Biochemist: The target is the bacterial propanediol utilization protein PduA: MSDVSELRGSALGFVETQGKTAATLAADAMVKAANVRLVTMQQPGGGIITVIVRGDVGAVKAAVDAGEAAAKVVGKVRSAHVIPRPHDDVEDLLERPPVR

The starting nanobody, numbered sequentially along its chain, is: EVQLVESGGGVVQPGGSLRLSCAASGFTISEYGMYWYRQAAGIERELIAYILGERFILYVDSVKGRFTISRDNSENTMYLQMNSLRAEDTGLYYCARDSEPLNSSDSEPPYKLHWGQGTLVTVSS

Predicted complex (target, then binder):
């Protein structure tokens, strides 16, 4: 079990990229740029990869900025967003990790 | 003024389909996390689908594979496509929006959502 549930109430940051290479570079840059935890990398389809991190809101903003910048060097960024505090009901769904 | 207006509810037979709409005004839906909830009689509202950014989508297990959340930014409208409907899907369906937009970092995170009025879905033979 990841420690995702221990991050409940912290900010959520995500970067959506086209392609795995850009996502890998984004994830690496995000965790190196600030004190954030990589929660997951999701593949919703169409070659899109979503990298998700959590931490304090300032750290998450810095990580998302760094991840977006790194990904743009090698590929396309579809979106980059920060949620300072996800709703508790969303947190409940996030605590259900993918089963595969 | 922030408003969410649901529509598309109705009476449908088991196995049928409905498409719910959530027309938003007073804000841009792509700037917020957006929600679909449902409420059966005598039960608390249940989050069934959530959409964030372009493609981050969560579903409760009971609707996975049957329901699809989406949005049309040009129409400022969110949708819930409901297929293979069952009697237990009967209830009042609400859309909702986070209090704060995506990328906000300067305010206390609020716990309250902005709610629509709801649209009734009845699945019966």
């Amino acid at each position: 079990m990841s420690d995702v549930s221990e991050l409940r109430g912290s900010a959520l940051g995500f970067v959506e990229t086209q392609g795995k290479t850009a996502a890998t570079l984004a994830a690496d840059a995000m965790v190196k740029a600030a004190n954030v935890r990589l929660v997951t990398m999701q593949q919703p389809g169409g070659g899109i990869i979503t990298v998700i991190v959590r931490g304090d809101v300032g750290a998450v903003k810095a990580a998302v900025d760094a991840g977006e910048a790194a990904a743009k060097v090698v590929g396309k960024v579809r979106s980059a967003h920060v949620i300072p505090r996800p709703h508790d009901d969303v947190e409940d769904l996030l605590e259900r990790p993918p089963v595969r | 003024e922030v408003q969410l207006v649901e529509s598309g509810g109705g009476v449908v037979q088991p196995g049928g389909s409905l498409r719910l709409s959530c027309a938003a005004s007073g804000f841009t839906i792509s700037e917020y996390g957006m929600y679909w909830y449902r409420q059966a009689a005598g039960i608390e509202r249940e989050l069934i689908a959530y959409i964030l950014g372009e493609r981050f989508i969560l579903y409760v297990d009971s609707v996975k594979g049957r329901f699809t959340i989406s949005r049309d930014n040009s129409e400022n409208t969110m949708y819930l496509q409901m297929n293979s409907l069952r009697a237990e899907d009967t209830g009042l369906y609400y859309c909702a929006r986070d209090s704060e937009p995506l990328n906000s970092s300067d305010s206390e995170p609020p716990y309250k959502l902005h709610w629509g009025q709801g649209t009734l879905v009845t699945v019966s033979s």

Structural biologist: Every structure and effect here is a computed prediction, with no binding measurements behind it.

Biochemist: What does Phe56→Glu/Ser105→Gln/Pro109→Val in the binder do to the interaction?

Structural biologist: It is predicted to loosen it greatly. Phe56, in CDR2, starts against target Gln42 and Ile52, while Ser105 and Pro109 in CDR3 only graze PduA. The mutant cannot be placed reliably. A charge replacing the ring is a plausible cause, but the three replacements aren't separated.

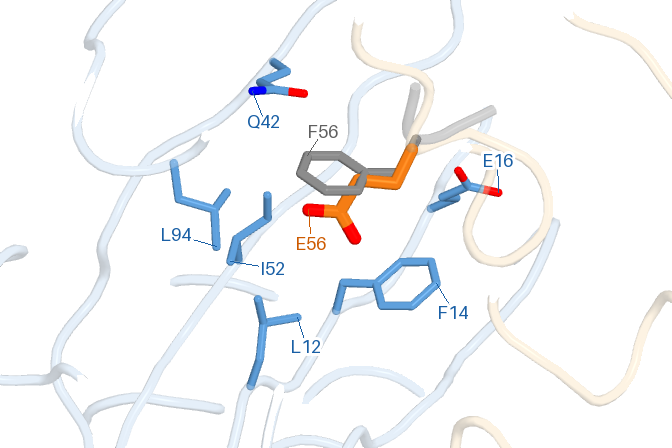
Phe56→Glu overlaid on the earlier pose near target Gln42 and Ile52, with the old side chain gray, the new one orange and target residues blue. The close-ups each come from a single predicted structure, whose polar contacts are dashed; a bond that most other predictions lack is treated as absent in the text.

Biochemist: Should I worry about binding with Leu58→Val?

Structural biologist: Yes, it is predicted to worsen. Binder Leu58 rests on Leu93 and Leu94 of a target helix. Valine may be too short to reach them, though there is no dependable pose to confirm that.

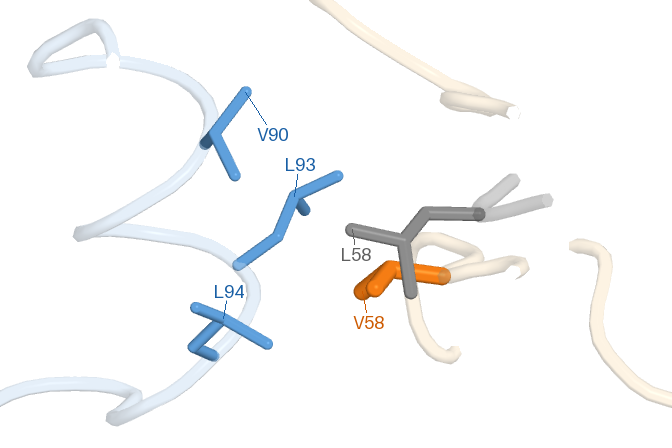
Leu58→Val beside target Val90, Leu93 and Leu94.

Biochemist: Does Ser107→Thr reduce affinity?

Structural biologist: No, predicted affinity stays about level, so the starting design remains the current lead. Serine has no stable partner, whereas threonine, with its extra methyl, meets target Val57. Other shifts may offset that: binder Glu54 loses its backbone hydrogen bond to target Glu16, and binder Arg55 approaches the similarly charged target Arg78.

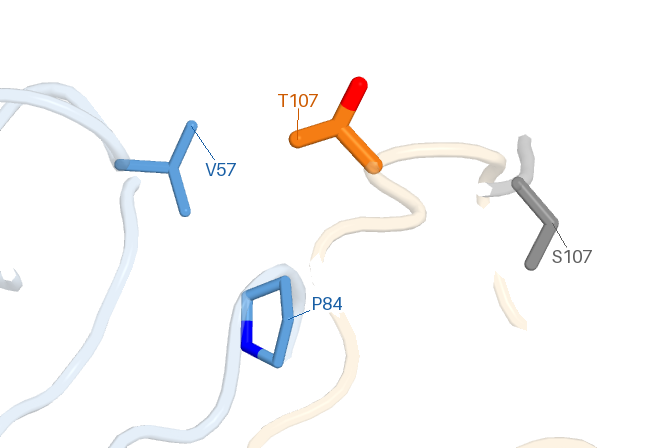
Ser107→Thr near target Val57 and Pro84, with the old binder overlaid on the new pose.

Biochemist: Tell me what Ile57→Thr/Ser105→Asp/Ser107→Thr does to the interaction.

Structural biologist: It tightens the modelled interaction, and this mutant becomes the current lead. Asp105 forms a salt bridge with target Lys61, which serine only brushes. Thr107 again meets target Val57, and Thr57 gains a light touch on target Gln42, although binder Asn103 loses its hydrogen bond to target His81. Since Thr107 alone changes little, the salt bridge is an attractive explanation, but Thr57 or the combination could also matter.

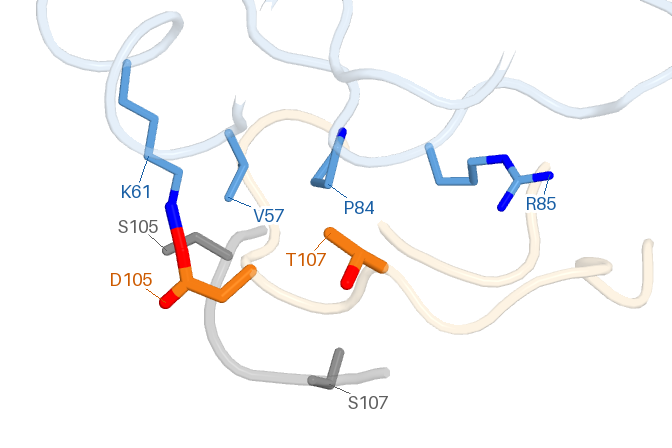
Ser105→Asp and Ser107→Thr near target Val57 and Lys61, with the old binder overlaid on the new pose.

Biochemist: Is Arg55→Thr any cause for concern?

Structural biologist: No, it is expected to leave binding much as it is. Threonine keeps arginine's backbone hydrogen bond to target Glu16 and its packing against Pro44 and Ile48. An added hydrogen bond to Glu16 brings no clear benefit, so Arg55 stays.

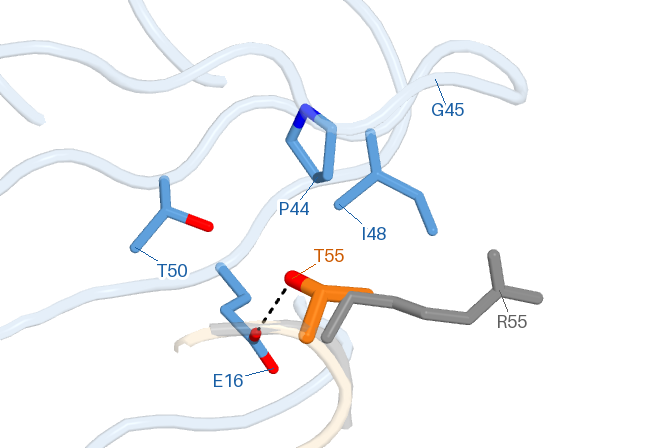
Arg55→Thr beside target Glu16, Pro44 and Ile48.

Biochemist: Does Thr107→Pro lower affinity?

Structural biologist: No, computed affinity is about the same, and Thr107 stays. Proline trades packing on target Val57 for glancing contacts with Val57, Pro84 and Arg85, while binder Leu102 and Tyr111 gain contacts. The Val57 packing therefore seems dispensable.

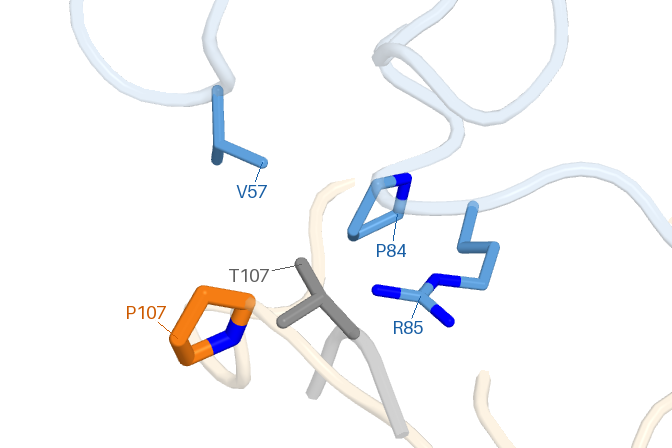
Thr107→Pro near target Val57, Pro84 and Arg85.

Biochemist: How does Asn103→Asp affect the interaction?

Structural biologist: It is predicted to tighten it, and Asp103 joins the current lead. Like asparagine, it hydrogen-bonds to the backbone of Val82 in a target strand, but it also packs against target His81 and restores the hydrogen bond there. Binder Leu102 now reaches target Ile83 as well. A carboxylate of nearly the same shape probably makes a better partner for histidine while preserving the backbone pairing.

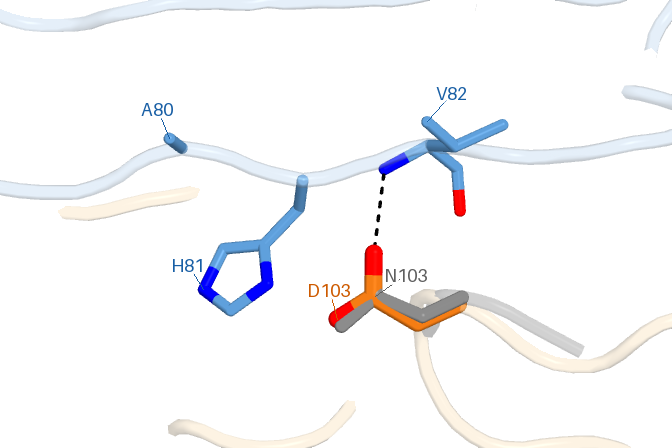
Asn103→Asp beside target Ala80, His81 and Val82.

Biochemist: Should I worry about Phe56→Arg?

Structural biologist: Yes, predicted binding is far worse. In the current lead, the ring lies across target Gln42, Thr50 and Ile52, and with arginine no trustworthy arrangement emerges. A flexible, charged side chain presumably cannot cover that strand surface as a flat, nonpolar ring does.

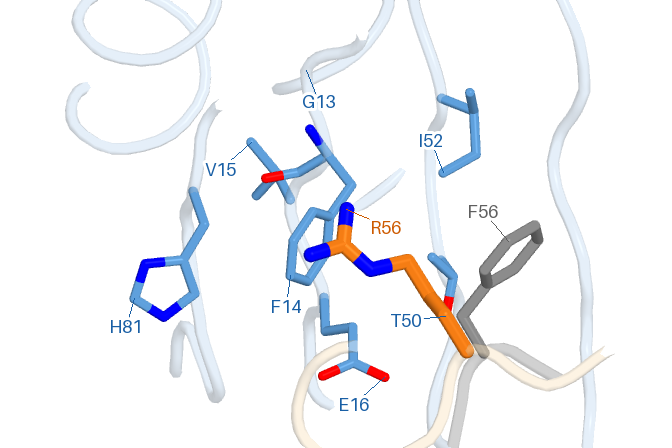
Phe56→Arg overlaid on the earlier pose near target Phe14, Glu16, Thr50 and Ile52.

Biochemist: Does Glu54→Asp/Phe56→Ile/Thr57→Asn reduce affinity?

Structural biologist: Yes, predicted affinity drops sharply. Glu54 has a salt bridge to target Arg78 and a backbone hydrogen bond to Glu16, and the shorter aspartate holds neither. Ile56 sits against target Phe14, Glu16 and Thr50 but lacks the ring's contacts with Gln42 and Ile52. Asn57 remains peripheral, and binder Arg55 loses contacts too. This stretch of CDR2 seems to fit less well, though no single replacement can be blamed.

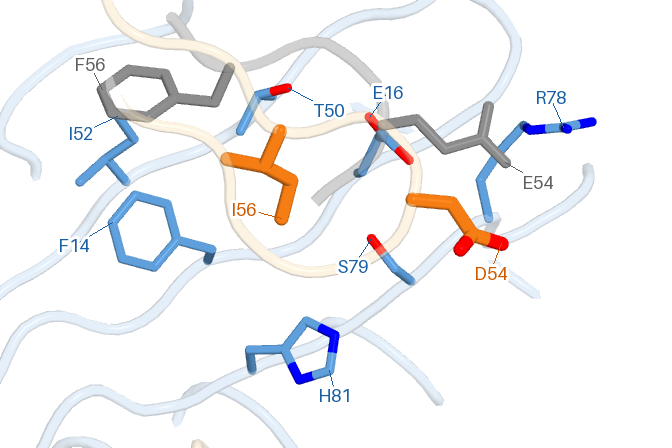
Phe56→Ile and Glu54→Asp among target Phe14, Glu16, Thr50 and Arg78.

Biochemist: What does Leu52→Ala do to the interaction?

Structural biologist: It strengthens the predicted interaction, so Ala52 enters the current lead. Alanine keeps leucine's contact with target Phe14 and gives up Ile83. Meanwhile, binder Phe56 gains target Leu12 and Phe14, and binder Val60 meets target Leu93, although the salt bridge from binder Asp61 to target Arg96 disappears. My inference is that a smaller side chain lets its neighbours settle closer to the hydrophobic surface.

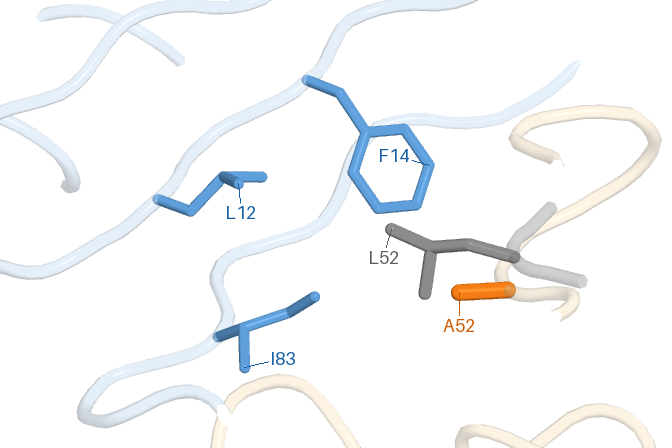
Leu52→Ala beside target Leu12, Phe14 and Ile83.

Biochemist: Need I be concerned about Phe56→Asn?

Structural biologist: Yes, binding is expected to be much weaker, and the mutant has no convincing placement. The ring now spans target Leu12, Phe14, Gln42, Thr50 and Ile52. A small polar amide is probably a poor match for so broad and largely nonpolar a patch.

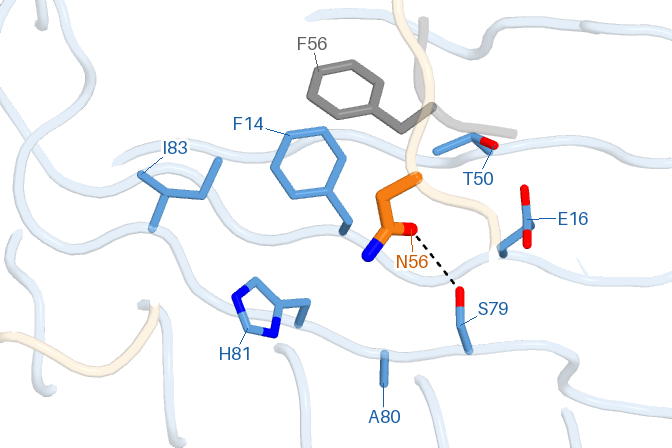
Phe56→Asn near target Phe14, Glu16, Thr50 and His81.

Biochemist: Does Glu54→Lys/Arg55→Ile/Pro110→Tyr cost any affinity?

Structural biologist: Yes, modelled affinity falls. Lys54 lies against target Ser79, giving up glutamate's links to Arg78 and Glu16. Ile55 retains target Glu16 and Ile48 but not Pro44, and Tyr110 loses proline's faint contacts with target Arg85 and His87. Reversing the charge beside Arg78 could explain the loss, but that change isn't isolated.

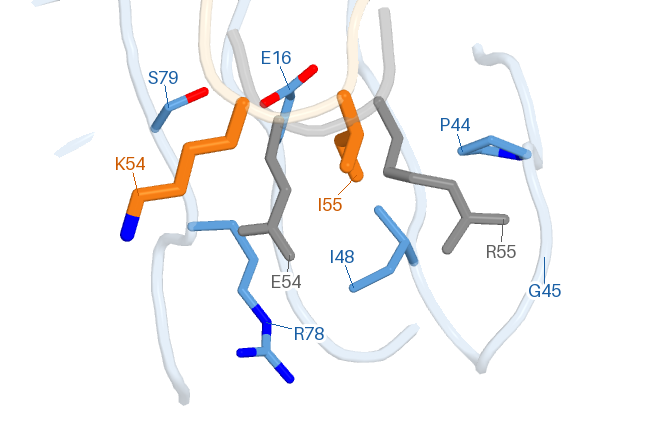
Arg55→Ile and Glu54→Lys near target Glu16, Ile48, Arg78 and Ser79.

Biochemist: Tell me how Leu102→Pro affects the interaction.

Structural biologist: It loosens the computed interaction severely. Leucine lies against target His81 and Ile83, whereas proline finds no lasting contact, and neighbouring binder Asp103 loses its hold on His81. Proline's constrained backbone may distort this part of CDR3, compounding the lost packing.

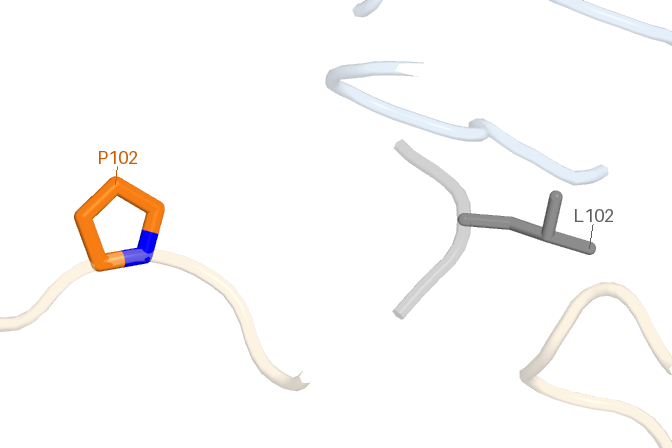
Leu102→Pro, with the old binder overlaid on the new pose.

Biochemist: Should Leu58→Tyr/Leu102→Phe/Leu113→Phe worry me?

Structural biologist: Yes, binding is predicted to suffer badly. Leu58 normally meets target Leu93 and Leu94, Leu102 meets target His81 and Ile83, and Leu113 meets target His87. Aromatic rings may crowd these sites, but without a reliable pose I cannot say which, if any, does.

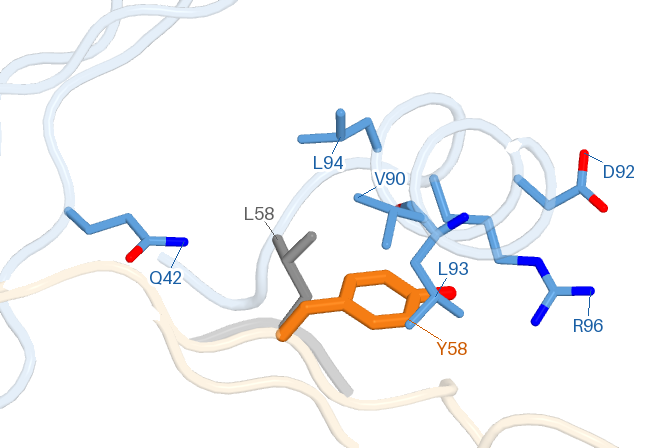
Leu58→Tyr overlaid on the earlier pose near target Val90, Leu93 and Leu94.

Biochemist: Does Asp106→Lys reduce affinity?

Structural biologist: Yes, by a large predicted margin. Either residue only skims target Pro84, so the local contacts don't explain it. Farther away, binder Glu54 loses its backbone hydrogen bond to target Glu16 and its packing on Arg78, while binder Arg55 leaves target Pro44 and nears the positive Arg78. The effect may be indirect.

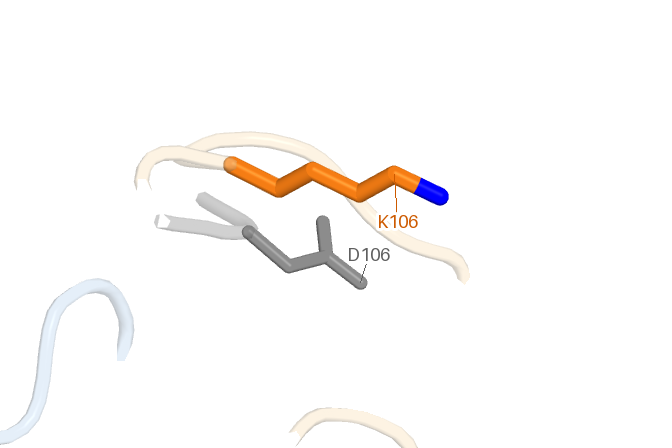
Asp106→Lys in close-up.

Biochemist: What does Tyr50→Leu/Glu54→Ala/Ser104→Val do to the interaction?

Structural biologist: It is predicted to weaken it greatly. Leu50 still meets target Val90, and position 104 stays marginal. Ala54 keeps backbone hydrogen bonding and packing but cannot form the salt bridge with target Arg78, and binder Tyr35 comes off target His87. Either loss may contribute, but the replacements' effects can't be separated.

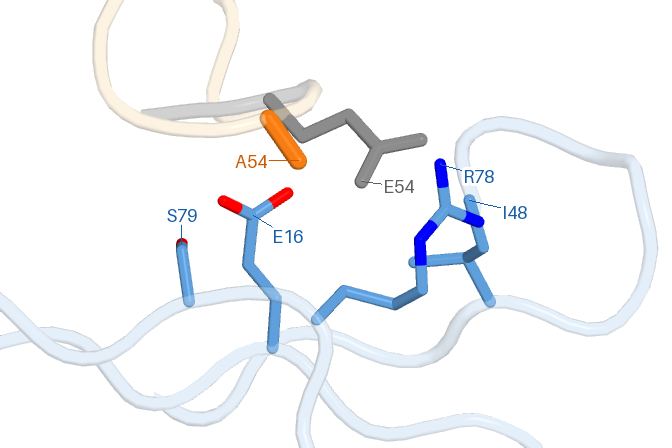
Glu54→Ala beside target Glu16, Arg78 and Ser79.

Biochemist: Should I worry about Asp106→Phe?

Structural biologist: No, predicted binding hardly moves, and the current lead stands. Phenylalanine brushes target Pro84, as aspartate does, and also Arg85. Binder Tyr50 and Phe56 pick up target Ile83 without evident benefit. The negative charge thus seems unnecessary, suggesting that lysine's penalty comes from something it introduces, perhaps its positive charge.

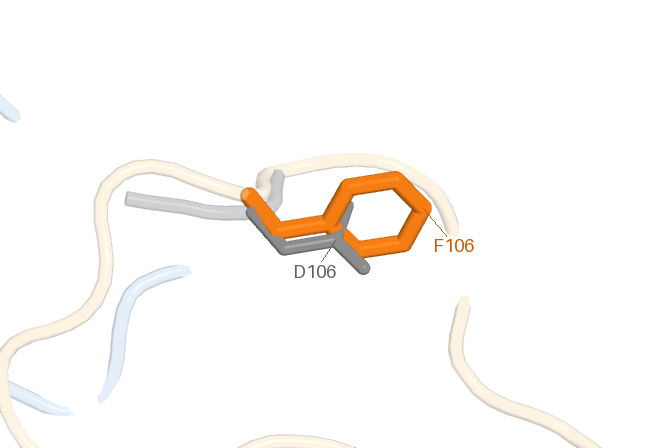
Asp106→Phe in close-up.

Biochemist: Which design ranks highest overall?

Structural biologist: The one carrying Leu52→Ala/Ile57→Thr/Asn103→Asp/Ser105→Asp/Ser107→Thr. It has a confidently modelled interface and is predicted to bind far better than the start. Its sequence is: EVQLVESGGGVVQPGGSLRLSCAASGFTISEYGMYWYRQAAGIERELIAYIAGERFTLYVDSVKGRFTISRDNSENTMYLQMNSLRAEDTGLYYCARDSEPLDSDDTEPPYKLHWGQGTLVTVSS

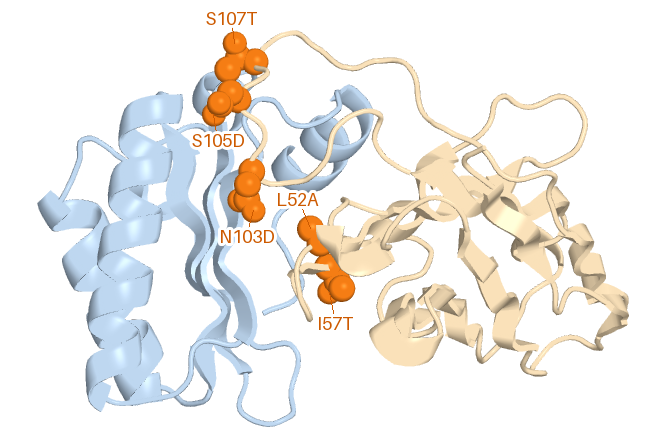
The whole final complex, with the target pale blue, the binder pale orange and side chains that differ from the start as orange spheres.

Biochemist: So what does PduA want from a binder?

Structural biologist: The predictions favor well-fitted hydrophobic packing with polar partners around it. In CDR2, that means phenylalanine at 56 over the target strands bearing Leu12, Phe14 and Ile52, a small alanine at 52, and leucine at 58 against target Leu93 and Leu94. In CDR3, they favor leucine at 102 and aspartate at 103 along the target strand from His81 to Ile83. Acidic residues at binder 54 and 105, facing target Arg78 and Lys61, also look useful, though both are varied only in combination. Binder Tyr35, Tyr37, Leu47, Tyr50 and Leu113 cover the target from His87 to Leu93, but none is tested alone.

Binder positions 55 and 107 tolerate some change. The predictions argue against charged or small polar residues at 56, valine at 58, proline at 102 and lysine at 106, and against making the leucines at 58, 102 and 113 all aromatic at once.